Sequence variants of a minibinder against CynR

The target was the HTH-type transcriptional regulator CynR from Enterobacterales.

Target sequence: MLSRHINYFLAVAEHGSFTRAASVLHVSQPALSQQIRQLEESLGVPLFDRSGRTIRLTDAGEVWRQYASRALQELGGG

Starting binder sequence: EEPIEGETEEERARERRARVMAFLSFAAEFFGYDIREARRVARALRRGDRRRAARLVRRLLRGAREPMARHIFRQALRTIAA

Predicted complex (target, then binder):
Amino acid sequence: MLSRHINYFLAVAEHGSFTRAASVLHVSQPALSQQIRQLEESLGVPLFDRSGRTIRLTDAGEVWRQYASRALQELGGG
Amino acid sequence: EEPIEGETEEERARERRARVMAFLSFAAEFFGYDIREARRVARALRRGDRRRAARLVRRLLRGAREPMARHIFRQALRTIAA
């Protein structure tokens, strides 16, 4: 089972939107956004680029997406 | 108009550091490795000391049993060497 941080990260990465990810996760958008910011602060690296109007993954975020997806496949499986 | 070669090399060094930190930070979050070790690697890379950075990551690799963690640390080593 993946941590809350990794699950939240994956949802935002997959939907490209904090609002949409929050809806899927059944949490408020401010709570989701705060959790992601707290994750990034604790790690010392940004995972999302928020500088434009749309959310994009940073290079670190792309690496994270690749490994989080692999971790999900290994845990979820069929 | 044309980028200065020194700035291009600095951009590559910055990208290298960011990728290495991405690998190590994921391992810290998913497998519980100490994030302070990742920061020590990043510090070595900022100083241009790629041999020290690699030595630190090899130490992490030696202690890793999880196949994915070992893969992550090998990728970090490849990035440091690139």
């Amino acid at each position: 089972m993946l941590s809350r941080h990794i699950n939240y990260f994956l949802a935002v990465a997959e939907h490209g939107s904090f609002t949409r990810a929050a809806s899927v996760l059944h949490v408020s958008q401010p709570a989701l956004s705060q959790q992601i910011r707290q994750l990034e602060e604790s790690l010392g690296v940004p995972l999302f680029d928020r500088s434009g109007r749309t959310i994009r993954l940073t290079d670190a975020g792309e690496v994270w997406r690749q490994y989080a997806s692999r971790a999900l496949q290994e845990l979820g499986g069929g | 108009e044309e980028p200065i070669e020194g700035e291009t090399e600095e951009e590559r060094a910055r990208e290298r550091r960011a990728r290495v930190m991405a690998f190590l930070s994921f391992a810290a979050e998913f497998f519980g490795y100490d994030i302070r070790e990742a920061r020590r690697v990043a510090r070595a890379l900022r100083r241009g000391d790629r041999r020290r950075a690699a030595r630190l990551v090899r130490r992490l690799l030696r202690g890793a049993r999880e196949p994915m963690a070992r893969h992550i640390f090998r990728q970090a080593l490849r990035t440091i060497a690139a």

All structures and outcomes described here were computed by structure prediction rather than measured, and real binding may differ.

The first variant carried tyrosine in place of Phe26, in helix 1 of the binder, and was predicted to bind far more weakly than the starting design, which remained the reference. Phe26 had nestled among target residues Ile6, Trp64, Tyr67 and Ala68, whereas the variant could not be placed on the target with confidence. Tyrosine adds only a hydroxyl group, so this nonpolar pocket probably lacked either the room or a hydrogen-bonding partner for it.

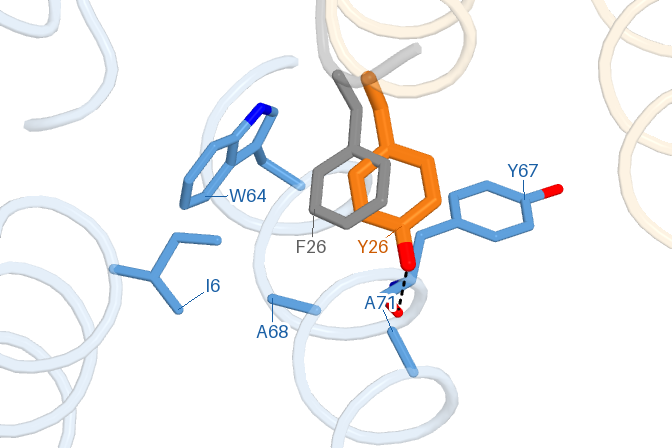
Tyrosine (orange) in place of binder Phe26 (gray), with target Ile6, Trp64, Tyr67, Ala68 and Ala71 in blue. Throughout, dashed lines are the polar contacts of just the one model drawn; the text follows the consensus of the predictions, so the two can differ.

Aspartate in place of His71, in binder helix 4, was expected to enhance affinity. The histidine had formed hydrogen bonds with target Tyr67 and Arg70. Aspartate kept the bond to Tyr67 and formed a salt bridge with Arg70, suggesting that a negative charge suited the arginine better than a largely neutral ring did. This variant became the reference.

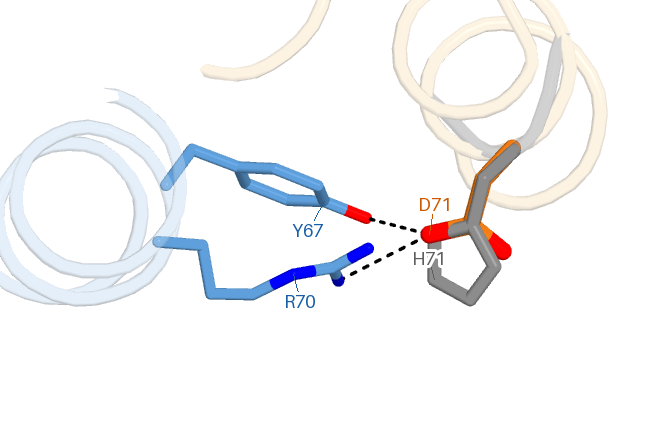
Aspartate in place of binder His71, with target Tyr67 and Arg70.

With glutamate in place of Ala22, in binder helix 1, predicted affinity fell sharply. The alanine had rested against target Ala60 and Val63 while its backbone made a hydrogen bond with target Trp64. No reliable binding arrangement emerged for the variant. A long, charged side chain was probably hard to accommodate where the two helices came so close.

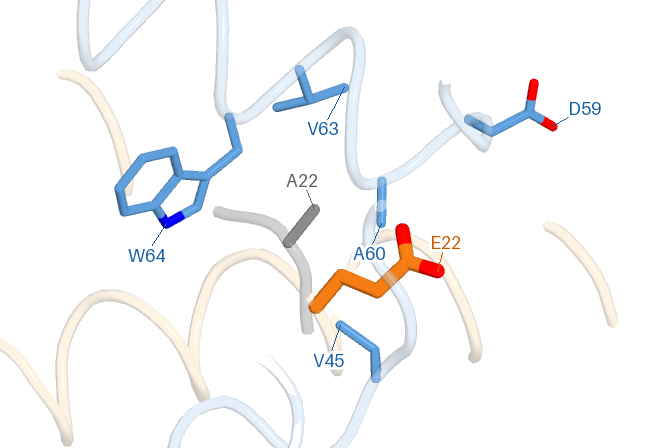
Glutamate in place of binder Ala22, with target Val45, Asp59, Ala60, Val63 and Trp64.

Isoleucine in place of Ala22, together with valine in place of Ile35 in binder helix 2, was far inferior by the score. Ile22 touched target Val45, Ala60, Val63 and Trp64, but the backbone hydrogen bond to Trp64 disappeared, as did the bonds from binder Ser25 to Trp64 and from binder Arg39 to the backbone of target Ser42. Ile35 had only grazed target Ser42 and Leu43, and valine made no consistent contact. The branched residue at position 22 may have wedged the helices apart, although the effects of the two swaps could not be separated.

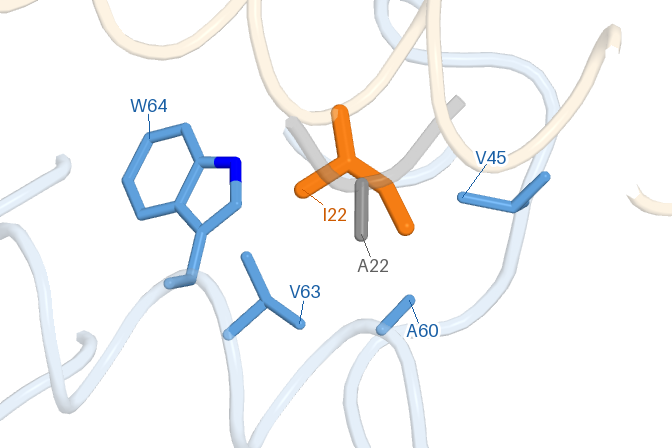
Isoleucine in place of binder Ala22, with target Val45, Ala60, Val63 and Trp64.

Lysine in place of binder Ala22 was predicted to destabilize the complex severely. The close fit against target Ala60, Val63 and Trp64 gave way to an uncertain placement of the binder. Since opposite charges had fared alike here, side-chain size seemed a likelier cause than the sign of the charge.

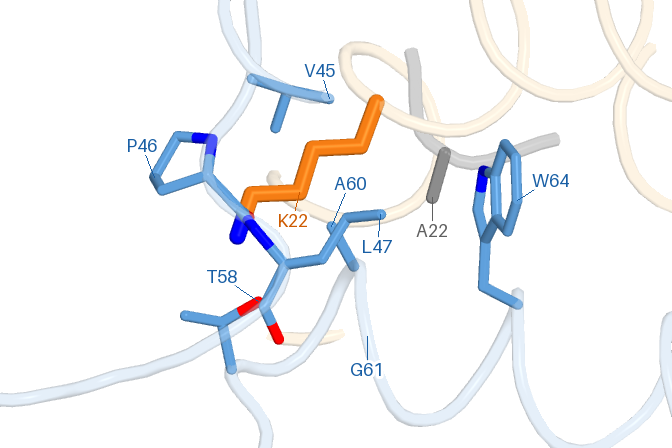
Lysine in place of binder Ala22, overlaid on the reference pose, with target residues including Val45, Thr58, Ala60 and Trp64.

Methionine in place of binder Ala22 was expected to reduce affinity greatly. Although flexible and nonpolar, it yielded no dependable model of the complex, where alanine had sat neatly against target Ala60 and Val63. This again pointed to a shortage of space, and the reference kept its alanine.

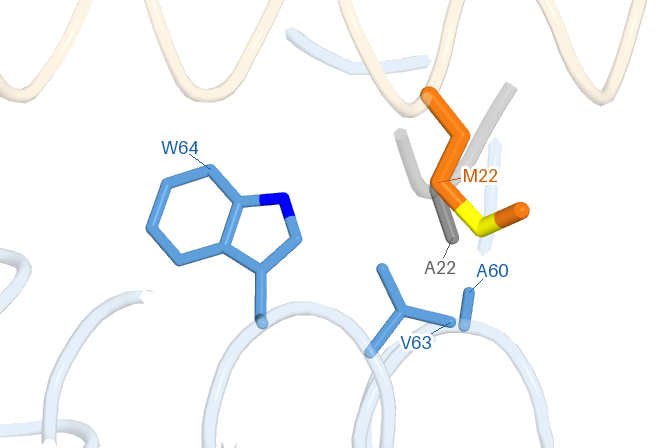
Methionine in place of binder Ala22, with target Ala60, Val63 and Trp64.

A variant with phenylalanine in place of Met21, in binder helix 1, was predicted to bind more weakly. Both side chains lay against target Leu43 and Val45, but with the ring present, binder Ser25 lost its contact with Leu43. The rigid aromatic group gained no new partner and may have disturbed the packing one helical turn away.

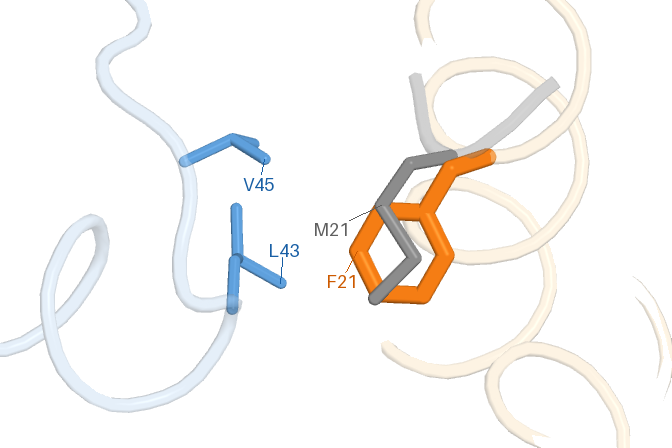
Phenylalanine in place of binder Met21, with target Leu43 and Val45.

Histidine in place of Glu29, in binder helix 1, was inferior by the score. Glutamate had hydrogen-bonded to target His5 and lain along His5, Ile6 and Trp64. Histidine retained contact with His5 and Trp64 and reached target Leu2, Leu39 and Leu43, but gave up Ile6 and the hydrogen bond. The wider contact apparently did not make up for those losses.

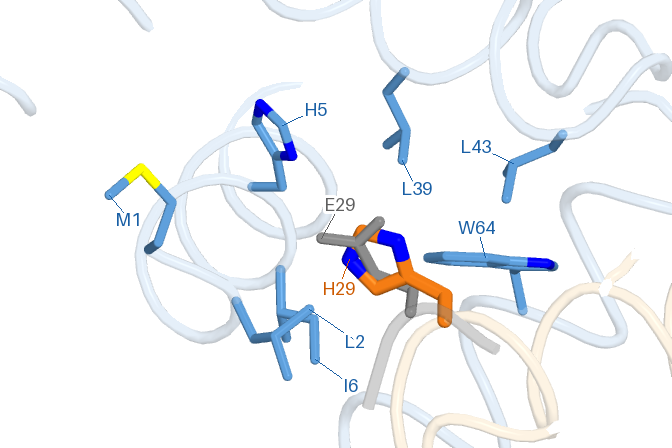
Histidine in place of binder Glu29, with target residues including Leu2, His5, Leu39, Leu43 and Trp64.

With phenylalanine in place of binder Glu29, predicted affinity also fell. The ring met target Leu2, His5, Ile6, Leu39 and Trp64 but could not replace the hydrogen bond to His5, and binder Phe26 lost touch with Ile6. Both swaps at position 29 suggested that the polar interaction of the carboxylate was worth more than added ring packing, and neither was kept.

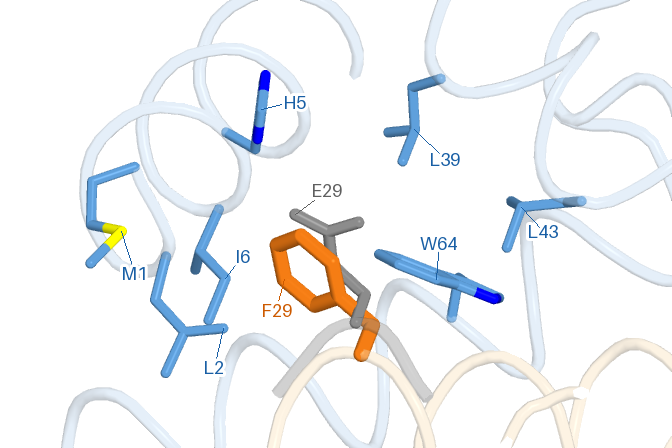
Phenylalanine in place of binder Glu29, with target residues including Leu2, His5, Ile6, Leu39 and Trp64.

Tyrosine in place of Phe30 in binder helix 1, combined with phenylalanine in place of Arg39 in helix 2, was predicted to stabilize the complex. The ring at position 30 stayed against target Ile6 and Ala71 and exchanged Leu75 for Leu2. At position 39, a hydrogen bond to the backbone of target Ser42 was replaced by nonpolar contact with Leu43. Covering either Leu2 or Leu43 could have helped, but neither swap was tested alone. Both joined Asp71 in the new reference.

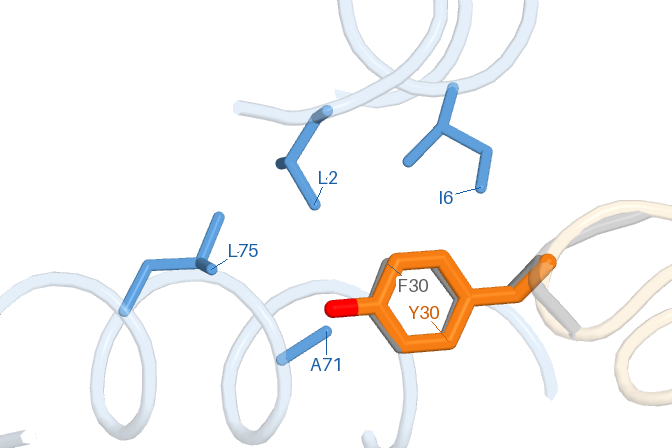
Tyrosine in place of binder Phe30, with target Leu2, Ile6, Ala71 and Leu75.

Tryptophan in place of Phe23, in binder helix 1, was expected to reduce affinity substantially. Each ring leaned on target Val63 and Tyr67, so the contacts did not explain the loss. The larger indole may simply have fitted this surface less well.

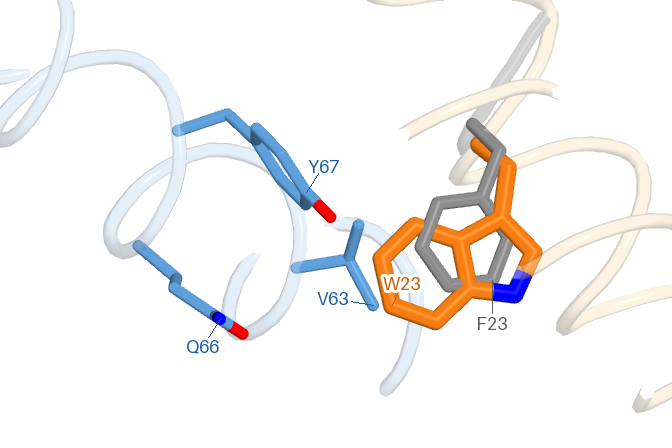
Tryptophan in place of binder Phe23, with target Val63, Gln66 and Tyr67.

A binder with isoleucine in place of Phe26 and tyrosine in place of Phe39 was predicted to bind much more weakly. Ile26 still met target Trp64 and Tyr67 but no longer reached Ile6 or Ala68, while Tyr39 merely brushed target Ser42 and Leu43. Binder Ala22 lost its backbone bond to Trp64 and binder Glu29 its packing against target His5, although binder Met68 gained contact with target Glu74. An underfilled pocket at position 26 and looser cover of Leu43 may both have contributed.

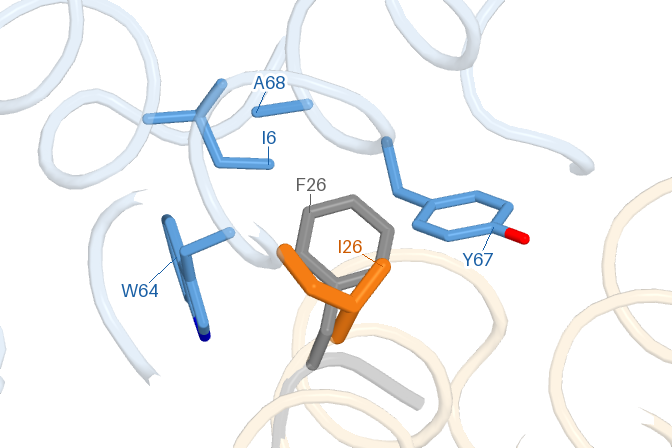
Isoleucine in place of binder Phe26, with target Ile6, Trp64, Tyr67 and Ala68.

With glycine in place of binder Ala22, predicted affinity rose. Removing the methyl group ended the contacts with target Ala60 and Val63 but preserved the backbone hydrogen bond to Trp64. Glycine usually costs a helix some stability, yet here it may have let the two helices settle together more easily, consistent with the poor showing of every larger residue tried. Gly22 was carried into the reference.

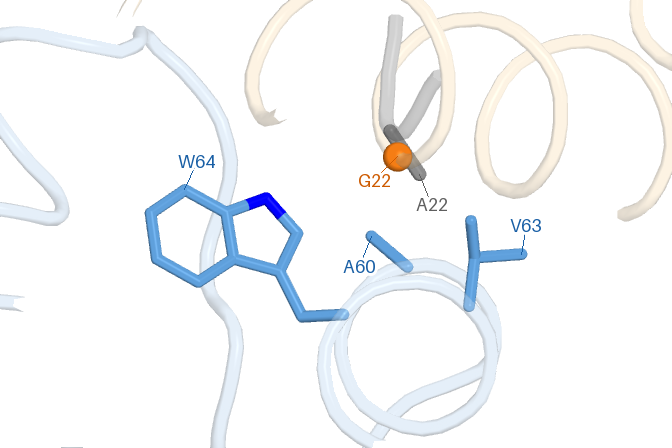
Glycine in place of binder Ala22, with target Ala60, Val63 and Trp64.

Valine in place of Ser25, in binder helix 1, was predicted to destabilize the complex. Serine had touched target Leu43 and hydrogen-bonded to Trp64. Valine made nonpolar contact with target Leu43, Val45 and Trp64, but that bond was lost, along with one between binder Glu29 and target Ser3. A small polar side chain seemed to suit this site despite its hydrophobic surroundings.

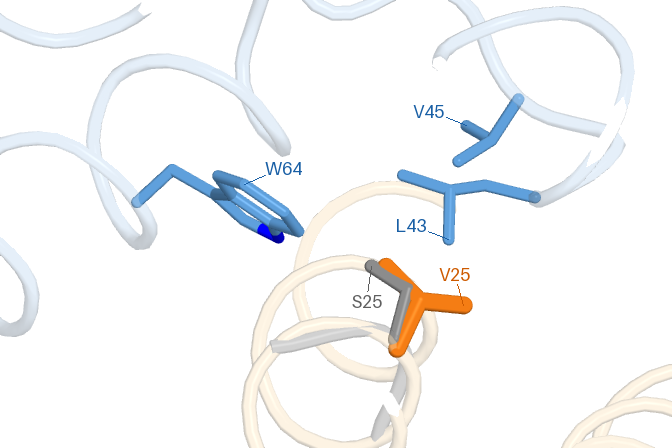
Valine in place of binder Ser25, with target Leu43, Val45 and Trp64.

Isoleucine in place of binder Phe23 was inferior by the score. It remained against target Val63 but fell short of Tyr67. Binder Asp71 also lost its hydrogen bond to Tyr67, while gaining packing against target Arg70. Taken with the tryptophan variant, this suggested that a phenyl ring had the size and shape to span Val63 and Tyr67.

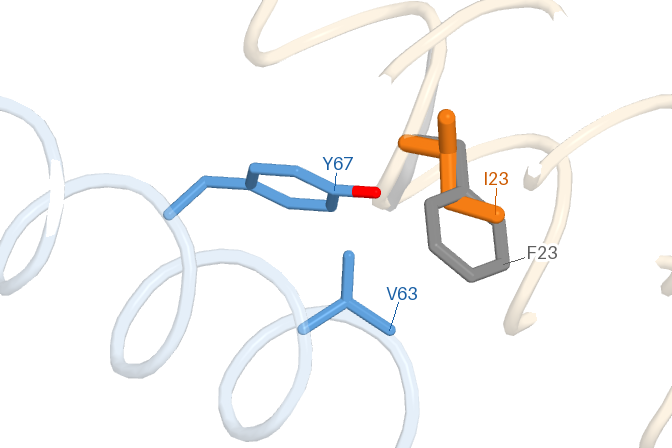
Isoleucine in place of binder Phe23, with target Val63 and Tyr67.

Tyrosine in place of Ile35 in binder helix 2, paired with threonine in place of Ile72 in helix 4, was expected to reduce affinity. Position 35 still contacted target Leu43, and position 72 still contacted target Tyr67. Binder Asp71 gained packing against Tyr67, but binder Gly22 lost its backbone bond to target Trp64. That loss may have reflected a shift in the seating of the binder, which could not be assigned to either swap.

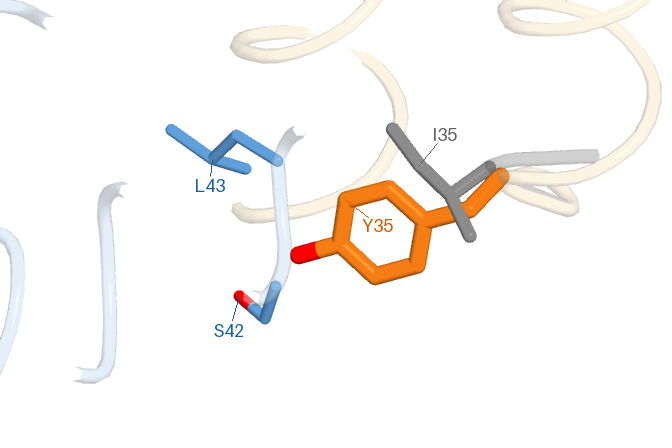
Tyrosine in place of binder Ile35, with target Ser42 and Leu43.

When the binder carried tyrosine in place of Ser25 and valine in place of Phe39, predicted affinity fell steeply. Tyr25 lay against target Leu43 and Trp64 without the hydrogen bond that serine had made. Val39 had no lasting contact with the target, and binder Ile35 also parted from Leu43. Extra bulk at position 25 and reduced reach at position 39 were both plausible causes, and the reference was unchanged.

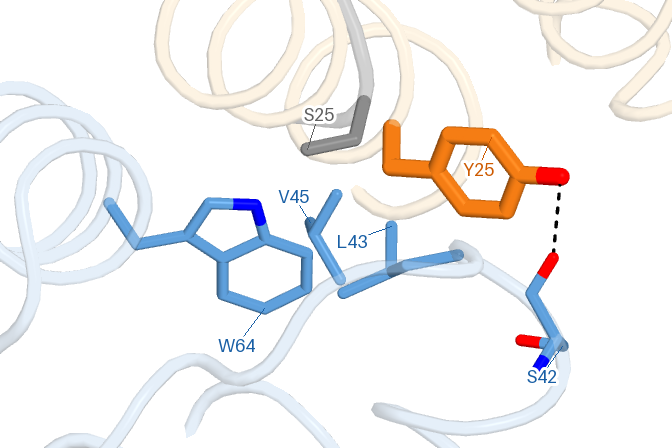
Tyrosine in place of binder Ser25, with target Ser42, Leu43, Val45 and Trp64.

The best design overall combined glycine in place of Ala22, tyrosine in place of Phe30, phenylalanine in place of Arg39 and aspartate in place of His71. It was far superior to the starting design by the score, and its interface was predicted with confidence.

Final binder sequence: EEPIEGETEEERARERRARVMGFLSFAAEYFGYDIREAFRVARALRRGDRRRAARLVRRLLRGAREPMARDIFRQALRTIAA

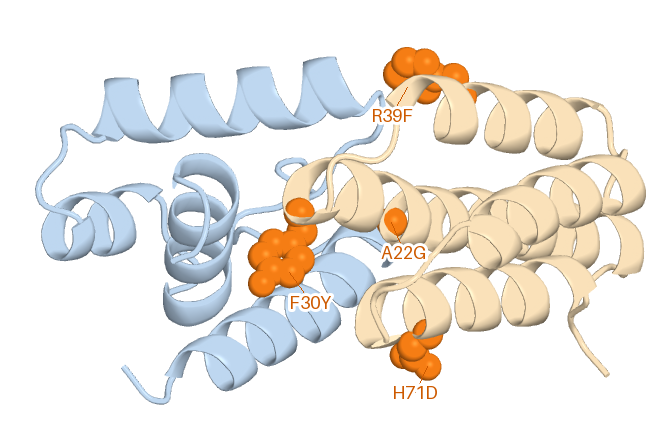
The whole final complex, with the target in pale blue, the binder in pale orange and the side chains that differ from the start as orange spheres.

The predictions favored a binder whose helix 1 lay close against the target helix bearing Trp64 and Tyr67. This called for minimal bulk at binder position 22, ideally glycine, and a serine at 25, each hydrogen-bonded to Trp64. Phenylalanine was preferred at 23, across target Val63 and Tyr67, and at 26, in the pocket formed by target Ile6, Trp64, Tyr67 and Ala68. Acidic side chains were favored on the flanks, with binder Glu29 bonding to target Ser3 and His5, and binder Asp71 to target Tyr67 and Arg70. Nonpolar binder residues Met21, Ile35 and Phe39 covered the target patch of Leu43 and Val45, while binder Tyr30 lay against target Leu2, Ile6 and Ala71, although Tyr30 and Phe39 were supported only as a pair. Binder Met68 and Ile72 added packing around target Tyr67.

The predictions disfavored the residues larger than alanine tried at position 22, the replacements for phenylalanine at 23 and 26, and an aromatic ring at 21. They also weighed against trading the hydrogen bonds at 25 and 29 for broader nonpolar contact.